Engineer: The surface this antibody Fv covers is a patch of strands and loops on a bacterial MOSC domain-containing protein.

Target: MQRRPHGVVAPVRMFRERHENAERNRTMATVQNAQIVSLQLCVGHREPMRQVDAATLIAGFGIDGDRHATADGVRAGRQVLLMDEETLEALSLERGEVRENISVSGMDLAVMASGHRLMLGDEVVLRVSEHCAPCARMDEIRPGLRAELEGRRGVLTSVEQGGTIKVGDPITVMEPVTAS

Starting design: VH: QVQLTESGPGLVAPSQSLSITCTVSGFSLTLHAVHWVRQPPGKGLEWLVVIANEERKAYNSALKSRLSISKDNSKSQVFLKMNSLQTDDTAMYYCARLQAFEYWGQGTTLTVSS VL: DIELTQSPATLSVTPGDSVSLSCRASQSIDENLHWYQQKSHESPRLLIKYKNELESGIPSRFSGSGSGTDFTLSINSVETEDFGMYFCQQSSSLPYTFGGGTKLEIK

Here is the predicted structure of the unmutated complex.
């Protein structure tokens, strides 16, 4: 199991400095090694995903050029699918093979909850809405894959702040603004 | 600072068409979807349409046959058209960014009267 | 289309009272429920997003709760500037829809 990019070994100095800034800005960067390792677009029903080096995200909609980012029939919280590379490697899957839009490394998506925000690069903000449940289509890829993916099939998100991202961009977990 | 401003004809006769423009500043139309919402006098809010780009639009189900939306990214403008106006189309018309970092225009009044 | 039903239609209160406004959805909308305040001759103002996330600049006497189909906006100790209309709005699916509104007025 690869080490998580988050926090257990994060230096106390970095945490304290970011904590002070977060009090002023309500944003805290907690992970330095998490990054985008692959980007792919859905371009047609059952068509192979198209791998790209960069993508434009549109707030309130999803990824420009991605078929999942349709106004009709797409649930608001299901605009962009993230999947961790570590699980893909553990299951001998290629990037994009389970139809994720963004393959990430160095972070544990299983601990994400609804309302968590992720900054991708320096401007894109995603809001996590739910964990993605593996569907029967996974068994079309490989018999038994659906069961192997249970609990580790990635997270579905919505785009809150648009912008351009590219392979290699850092990912930071943002502190939520809590309602009381 | 983000701003949206609606401009339209004010008064239109029944059976004519509405054309209203939303001019935006402080953000790019290539990165943010824009919505239209209307409010008849003394009544609630009714969502009309959203545009993210020319290939990604959605419409109020009851009004879809009468609505069209387009935009010009270089002019920072969104254009709403509604055909076959009737008196019950009298309302305040707003353009807005909805979701996070939400912003509304001040609205423009449309009166449909003979 | 997802229907949102707000109740009561009108709520008459004295400043200092605590109140709750209801919004019910015709099907589950998960957490995708947002609350707006609107005063006469003004644009709607977002108070609460995603059922319980307080918008920046909104006083902490406002709070949201609920899930699925039943949602509540609570105002703890109503102030005179709180009188006006309140609308809920769902963003679970397009077309987006608003509730019919609750008027909060001085008794």
């Amino acid at each position: 199991m690869q080490r998580r990019p988050h926090g257990v070994v994060a230096p106390v100095r970095m945490f304290r400095e970011r904590h002070e800034n977060a009090e002023r800005n309500r944003t805290m960067a907690t992970v330095q090694n998490a990054q985008i390792v692959s980007l792919q677009l859905c371009v047609g029903h059952r068509e192979p995903m198209r791998q790209v080096d960069a993508a434009t995200l549109i707030a309130g909609f999803g990824i420009d050029g991605d078929r999942h980012a349709t106004a009709d029939g797409v649930r608001a919280g299901r605009q962009v699918l993230l999947m961790d590379e570590e699980t893909l490697e553990a299951l001998s899957l290629e990037r994009g093979e389970v139809r994720e839009n963004i393959s990430v490394s160095g972070m544990d998506l299983a601990v994400m909850a609804s309302g968590h925000r992720l900054m991708l690069g320096d401007e894109v903000v995603l809001r996590v809405s739910e964990h993605c449940a593996p569907c029967a289509r996974m068994d079309e890829i490989r018999p038994g894959l659906r069961a192997e993916l249970e609990g580790r099939r990635g997270v579905l998100t919505s785009v809150e702040q648009g912008g351009t991202i590219k392979v290699g961009d850092p990912i930071t977990v943002m502190e939520p603004v809590t309602a009381s | 600072q983000v701003q949206l401003t609606e401009s339209g004809p004010g008064l239109v006769a029944p059976s004519q068409s509405l054309s209203i423009t939303c001019t935006v500043s402080g953000f790019s139309l290539t990165l943010h979807a824009v919505h239209w919402v209307r409010q008849p006098p003394g009544k609630g809010l009714e969502w009309l349409v959203v545009i993210a780009n020319e290939e990604r639009k959605a419409y109020n189900s009851a009004l879809k046959s009468r609505l069209s939306i387009s935009k010009d990214n270089s002019k920072s403008q969104v254009f709403l058209k509604m055909n076959s106006l009737q008196t019950d189309d009298t309302a305040m018309y707003y353009c807005a960014r909805l979701q996070a970092f939400e912003y509304w225009g001040q609205g423009t009044t449309l009166t449909v009267s003979s | 289309d997802i229907e949102l039903t707000q109740s009561p239609a009108t709520l008459s209160v004295t400043p200092g009272d605590s109140v709750s406004l209801s919004c019910r959805a015709s099907q589950s909308i998960d957490e995708n429920l947002h609350w707006y305040q609107q005063k006469s001759h003004e644009s709607p103002r977002l108070l609460i997003k995603y059922k319980n996330e307080l918008e920046s600049g909104i006083p902490s006497r406002f709070s949201g709760s609920g899930s699925g189909t039943d949602f509540t906006l609570s105002i703890n100790s109503v102030e005179t500037e709180d009188f006006g209309m309140y609308f809920c709005q769902q963003s679970s699916s397009l077309p987006y829809t608003f509730g019919g509104g609750t008027k909060l007025e001085i008794k």

Analyst: All structures and binding outcomes here are computed, not measured. Numbering is sequential along each chain.

Engineer: Heavy-chain Leu31 makes a backbone hydrogen bond with target Ala59, and light-chain Leu94 rests on target Ala71. Hypothetically, would heavy-chain p.Leu31Asn/light-chain p.Leu94Lys make binding worse or better?

Analyst: Worse, as predicted. Asn31 keeps leucine's contacts, while Lys94 moves to target Gly60 and Phe61. Heavy-chain Ala33 loses its own backbone bond to target Ala59, a possible cause.

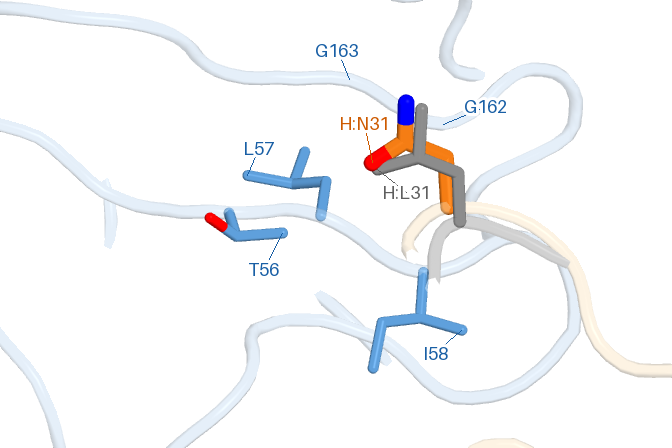
Heavy-chain p.Leu31Asn near target Gly162 and Gly163, with the old side chain gray, the new orange and target residues blue. Here and below, any dashes link polar atoms that lie close in one sampled model; the description keeps to bonds found in a majority of the models.

Engineer: Light-chain Glu53 forms salt bridges with target Arg117 and Arg127. Should I expect light-chain p.Glu53Trp/p.Leu94Trp, which also replaces the leucine on target Ala71, to boost binding?

Analyst: No, expect a steep decline. No reliable binding arrangement emerges. Losing the charge pairing could explain it, as could either bulky ring.

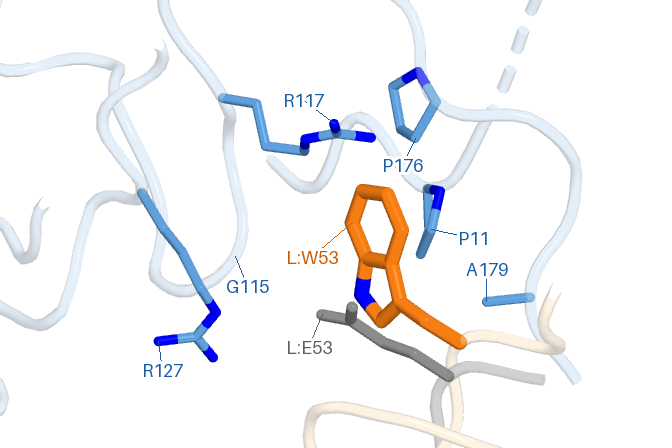
Light-chain p.Glu53Trp near target Arg117 and Arg127.

Engineer: Heavy-chain Asn53 hydrogen-bonds to target Asp64. Would heavy-chain p.Asn53Tyr/light-chain p.Glu53Asp, also altering the arginines' partner, be preferred over the parent sequence?

Analyst: No, the parent sequence is predicted to bind far better, and the variant's placement is uncertain. Tyrosine may be too large, or aspartate too short.

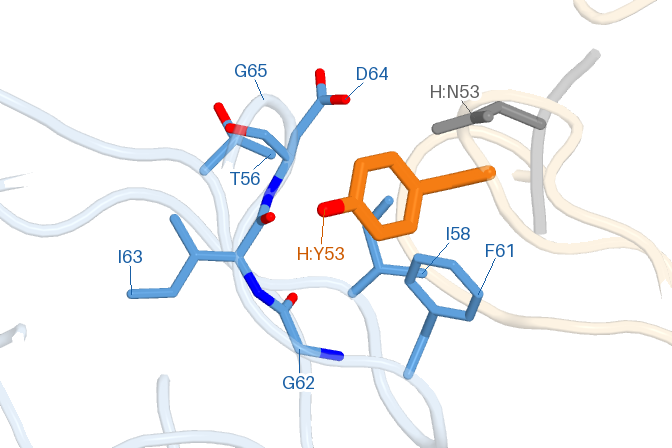
Heavy-chain p.Asn53Tyr, overlaid on the parent sequence's pose, near target Phe61 and Asp64.

Engineer: Light-chain Ser92 shares a backbone bond with target Ala76, and Leu94 still meets target Ala71. Predict which way light-chain p.Ser92Thr/p.Leu94Lys shifts affinity.

Analyst: Downward; affinity likely drops. Thr92 keeps the bond. Lys94 again reaches target Gly60 and Phe61, and heavy-chain Ala33 again loses its bond, casting suspicion on lysine.

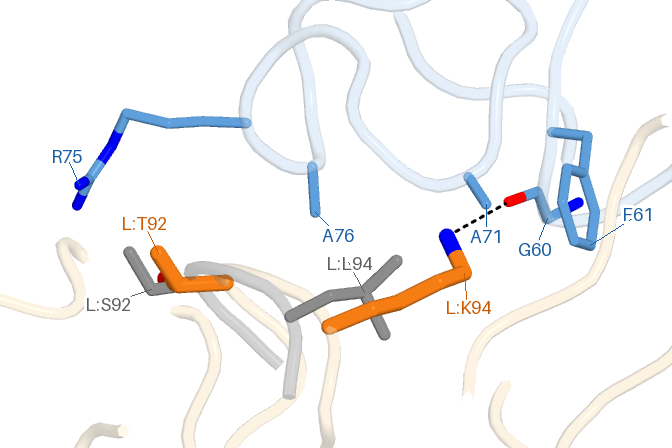
Light-chain p.Ser92Thr/p.Leu94Lys near target Gly60, Phe61, Ala71 and Ala76.

Engineer: Light-chain Tyr50 lies against target Arg127; heavy-chain Leu31 and Asn53 bond to target Ala59 and Asp64. Would heavy-chain p.Leu31Tyr/p.Asn53Lys/light-chain p.Tyr50Asp make binding worse or better?

Analyst: Much worse, by prediction, with no dependable pose. Opposite charges placed near target Asp64 and Arg127 may not make up for the original fit, but no single substitution can be blamed.

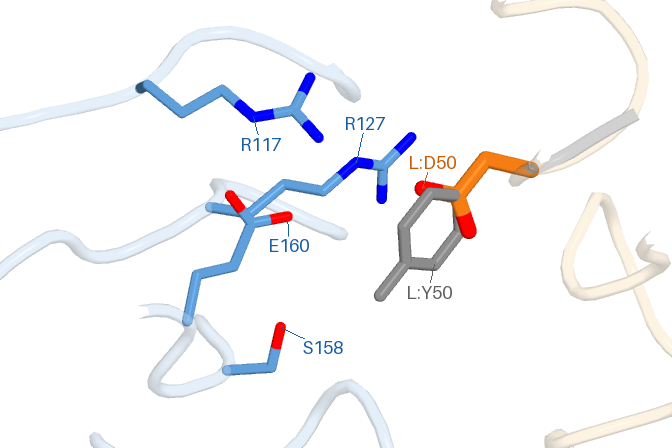
Light-chain p.Tyr50Asp, overlaid on the parent sequence's pose, near target Arg117, Arg127 and Glu160.

Engineer: Heavy-chain Thr30 grazes target Ile58. Should I expect a boost from heavy-chain p.Thr30Val/light-chain p.Leu94Lys, replacing the leucine on target Ala71?

Analyst: No, expect a large decline. Val30 stays peripheral, and Lys94 touches target Phe61 and Ala71. Heavy-chain Ala33 loses its bond in every Lys94 variant so far, suggesting lysine disturbs it. The contacts don't explain the larger drop here.

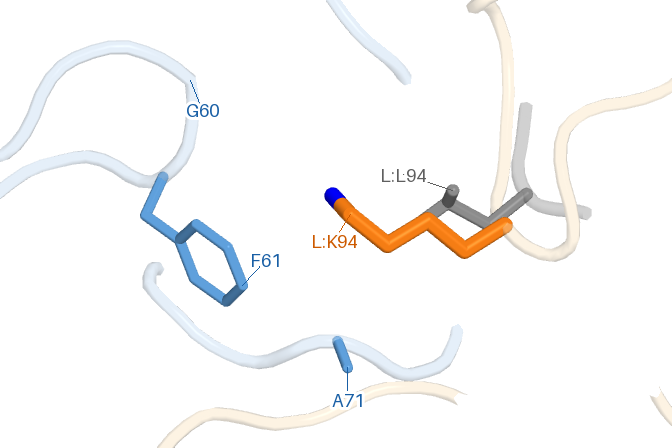
Light-chain p.Leu94Lys near target Gly60, Phe61 and Ala71.

Engineer: Light-chain Leu54 contacts target Ala179, and heavy-chain Thr30 skims target Ile58. Would heavy-chain p.Thr30Tyr/light-chain p.Leu54Phe be preferred?

Analyst: No, the parent sequence is predicted to bind better. Tyr30 reaches target Thr56 and Phe54 keeps the Ala179 contact, leaving the decline unexplained.

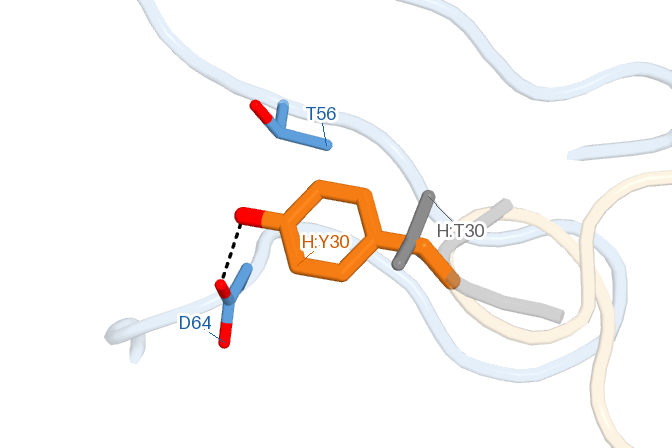
Heavy-chain p.Thr30Tyr near target Thr56 and Asp64.

Engineer: Predict the shift from light-chain p.Leu54Ile/p.Ser92Asn, at the residues touching target Ala179 and Ala76.

Analyst: Neither direction; affinity is likely about unchanged. Both contacts persist, though heavy-chain Asn53 loses its bond to target Asp64. Position 92 bonds through its backbone, which probably makes it tolerant. The parent sequence stays.

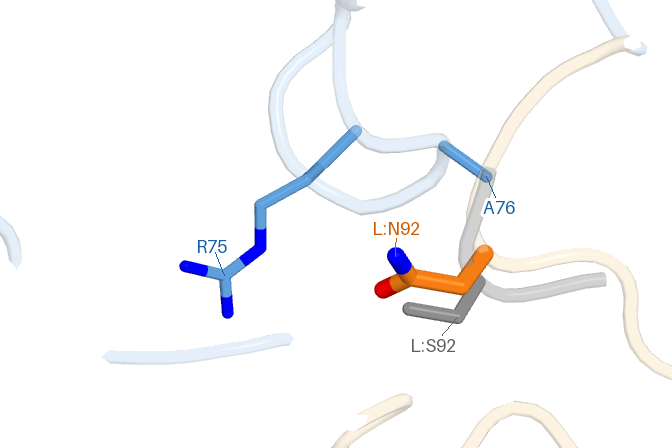
Light-chain p.Ser92Asn near target Arg75 and Ala76.

Engineer: Heavy-chain Leu31 covers target Gly162 and Gly163 while bonding to Ala59. Light-chain Asn52 brushes target Ala179, and light-chain Tyr96 has no steady contact. Would heavy-chain p.Leu31His/light-chain p.Asn52Ser/p.Tyr96Phe make binding worse or better?

Analyst: Better, as modelled, so this becomes the parent sequence. His31 keeps leucine's contacts, Ser52 and Phe96 make no lasting ones, and light-chain Leu94 gains target Val74. A flat ring may suit the glycines, but the contacts don't reveal which substitution helps.

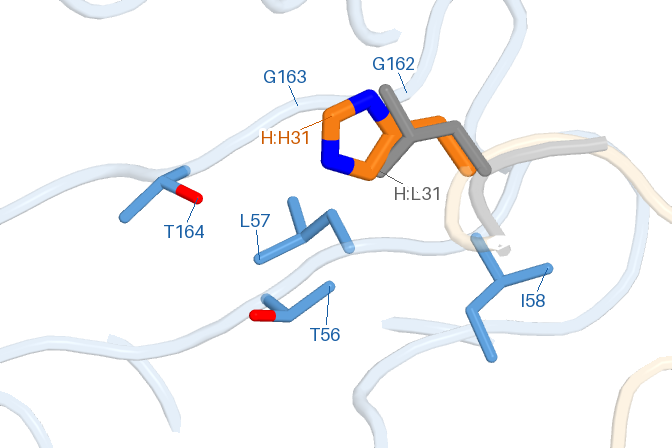
Heavy-chain p.Leu31His near target Gly162, Gly163 and Thr164.

Engineer: Heavy-chain Ala33 has its backbone bond to target Ala59, and heavy-chain Gln99 hardly reaches target Gly60. Should I expect heavy-chain p.Ala33Val/p.Gln99Asn to boost binding?

Analyst: Yes, a boost is likely, and both carry forward. Val33 keeps the bond and nestles against target Ala59 and Gly60, while Asn99 hydrogen-bonds to the Gly60 backbone. Heavy-chain Leu98 gains target Ala59, though heavy-chain Ala100 leaves target Glu160. Together they probably enclose this small-residue loop more snugly.

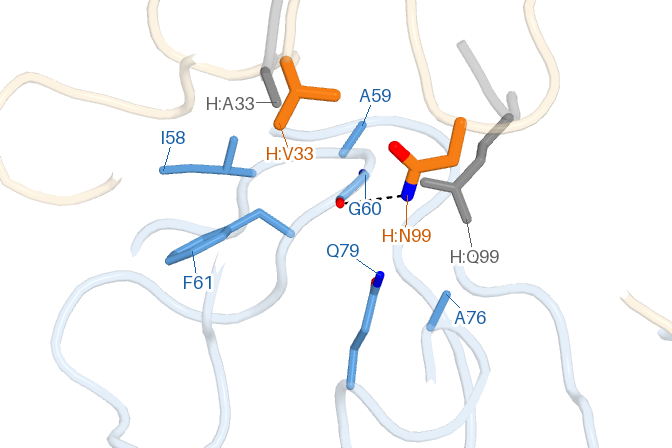
Heavy-chain p.Ala33Val/p.Gln99Asn near target Ala59, Gly60 and Phe61.

Engineer: Heavy-chain His32 sits on target Ala59, and heavy-chain Arg56 on target Phe61. Would heavy-chain p.His32Tyr/p.Arg56Asn be preferred?

Analyst: Yes, it is predicted to bind better and becomes the parent sequence. Tyr32 spans target Ala59 and Gln161, and Asn56 retains Phe61. Light-chain Lys49 gains a salt bridge to target Glu160, and light-chain Asp30 no longer crowds target Glu130 with like charge. Broader packing and better charge pairing may both contribute.

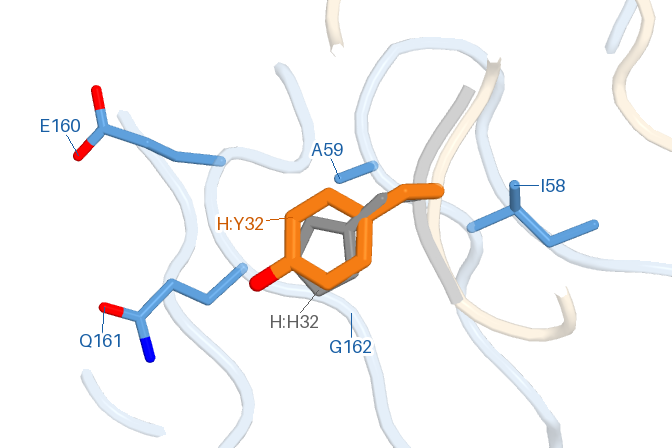
Heavy-chain p.His32Tyr near target Ala59, Glu160 and Gln161.

Engineer: Heavy-chain Asn53 bonds to target Asp64, and light-chain Tyr50 leans on target Arg127. Predict the shift from heavy-chain p.Asn53Asp/light-chain p.Tyr50Pro.

Analyst: Downward; affinity likely drops sharply. Asp53 puts negative charge beside target Asp64, and Pro50 scarcely meets Arg127. The binder shifts, and light-chain Glu31 loses target Ser114 and Arg127. Repulsion and lost packing are both plausible causes.

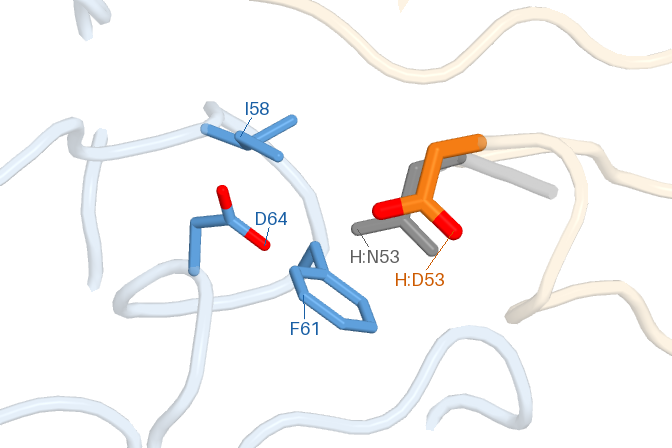
Heavy-chain p.Asn53Asp near target Ile58, Phe61 and Asp64.

Engineer: In the parent sequence, light-chain Glu31 bonds to target Ser114 and pairs with Arg127, while light-chain Leu94 now touches target Asp72. Would light-chain p.Glu31Asp/p.Leu94His make binding worse or better?

Analyst: Neither, by prediction, so neither substitution is kept. Asp31 holds the salt bridge but loses the hydrogen bond, while His94 spreads over target Asp72, Gly73 and Val74. The effects may be small or may cancel.

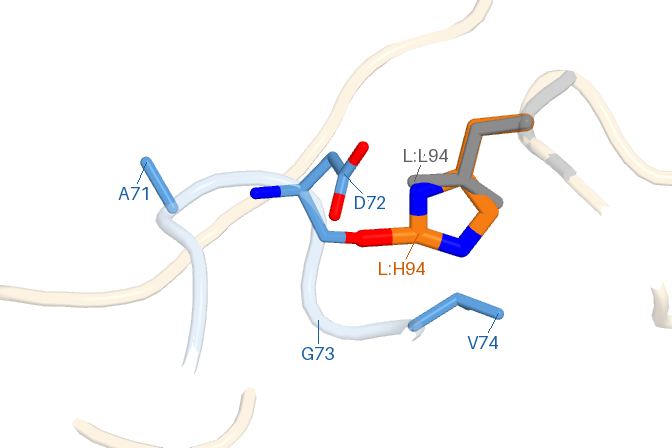
Light-chain p.Leu94His near target Asp72, Gly73 and Val74.

Engineer: Heavy-chain Ala58 contacts target Ala71, and light-chain Ser92 now just skims target Val74 and Ala76. Should I expect heavy-chain p.Ala58Gly/light-chain p.Ser92Glu to boost binding?

Analyst: No, expect little change, so the parent sequence stays. Gly58 loses its contact, Glu92 grazes target Ala76, and light-chain Asn32 picks up that alanine. These contacts appear to matter little.

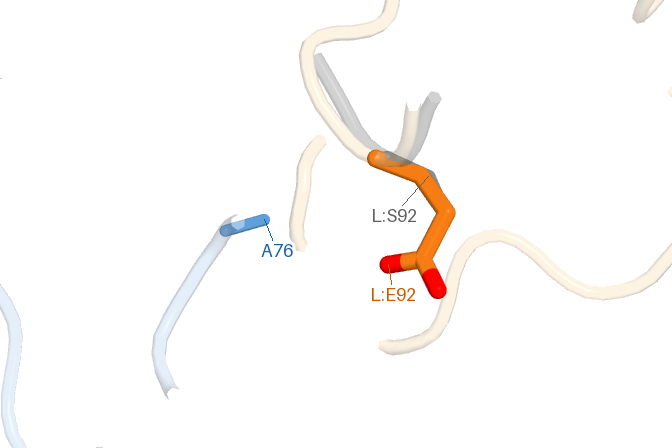
Light-chain p.Ser92Glu near target Ala76.

Engineer: Which design is best overall?

Analyst: The one combining heavy-chain p.Leu31His/p.His32Tyr/p.Ala33Val/p.Arg56Asn/p.Gln99Asn with light-chain p.Asn52Ser/p.Tyr96Phe. It is predicted to bind far better than the start, with a confidently modelled interface.

Final design: VH: QVQLTESGPGLVAPSQSLSITCTVSGFSLTHYVVHWVRQPPGKGLEWLVVIANEENKAYNSALKSRLSISKDNSKSQVFLKMNSLQTDDTAMYYCARLNAFEYWGQGTTLTVSS VL: DIELTQSPATLSVTPGDSVSLSCRASQSIDENLHWYQQKSHESPRLLIKYKSELESGIPSRFSGSGSGTDFTLSINSVETEDFGMYFCQQSSSLPFTFGGGTKLEIK

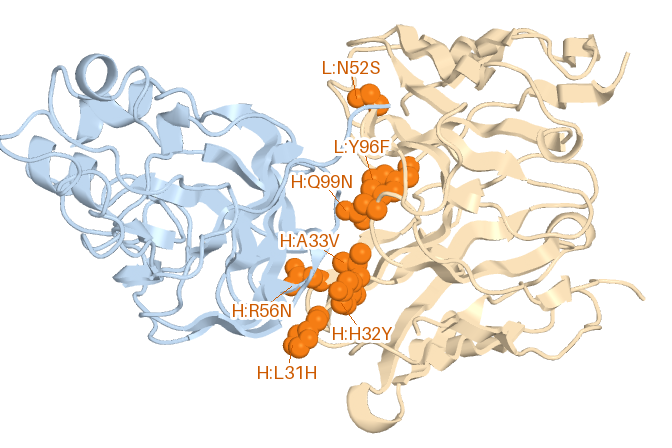
The whole final complex, with the target pale blue, the binder pale orange and side chains that differ from the start as orange spheres.

Engineer: What does this target want from a binder?

Analyst: The predictions favor a close fit around target Ala59, Gly60 and Phe61: backbone bonds from heavy-chain His31 and Val33, an aromatic at heavy-chain 32, compact hydrophobic packing at 33 and a short amide at 99. They favor neutral heavy-chain Asn53 facing target Asp64. Around target Arg117 and Arg127, they favor light-chain Glu53, Tyr50 and an acid at 31, with Lys49 pairing with target Glu160.

Light-chain 92 looks tolerant. The predictions argue against lysine at light-chain 94, bulky or charged residues at heavy-chain 53, and replacing light-chain Tyr50 or Glu53, though each is seen only alongside other substitutions.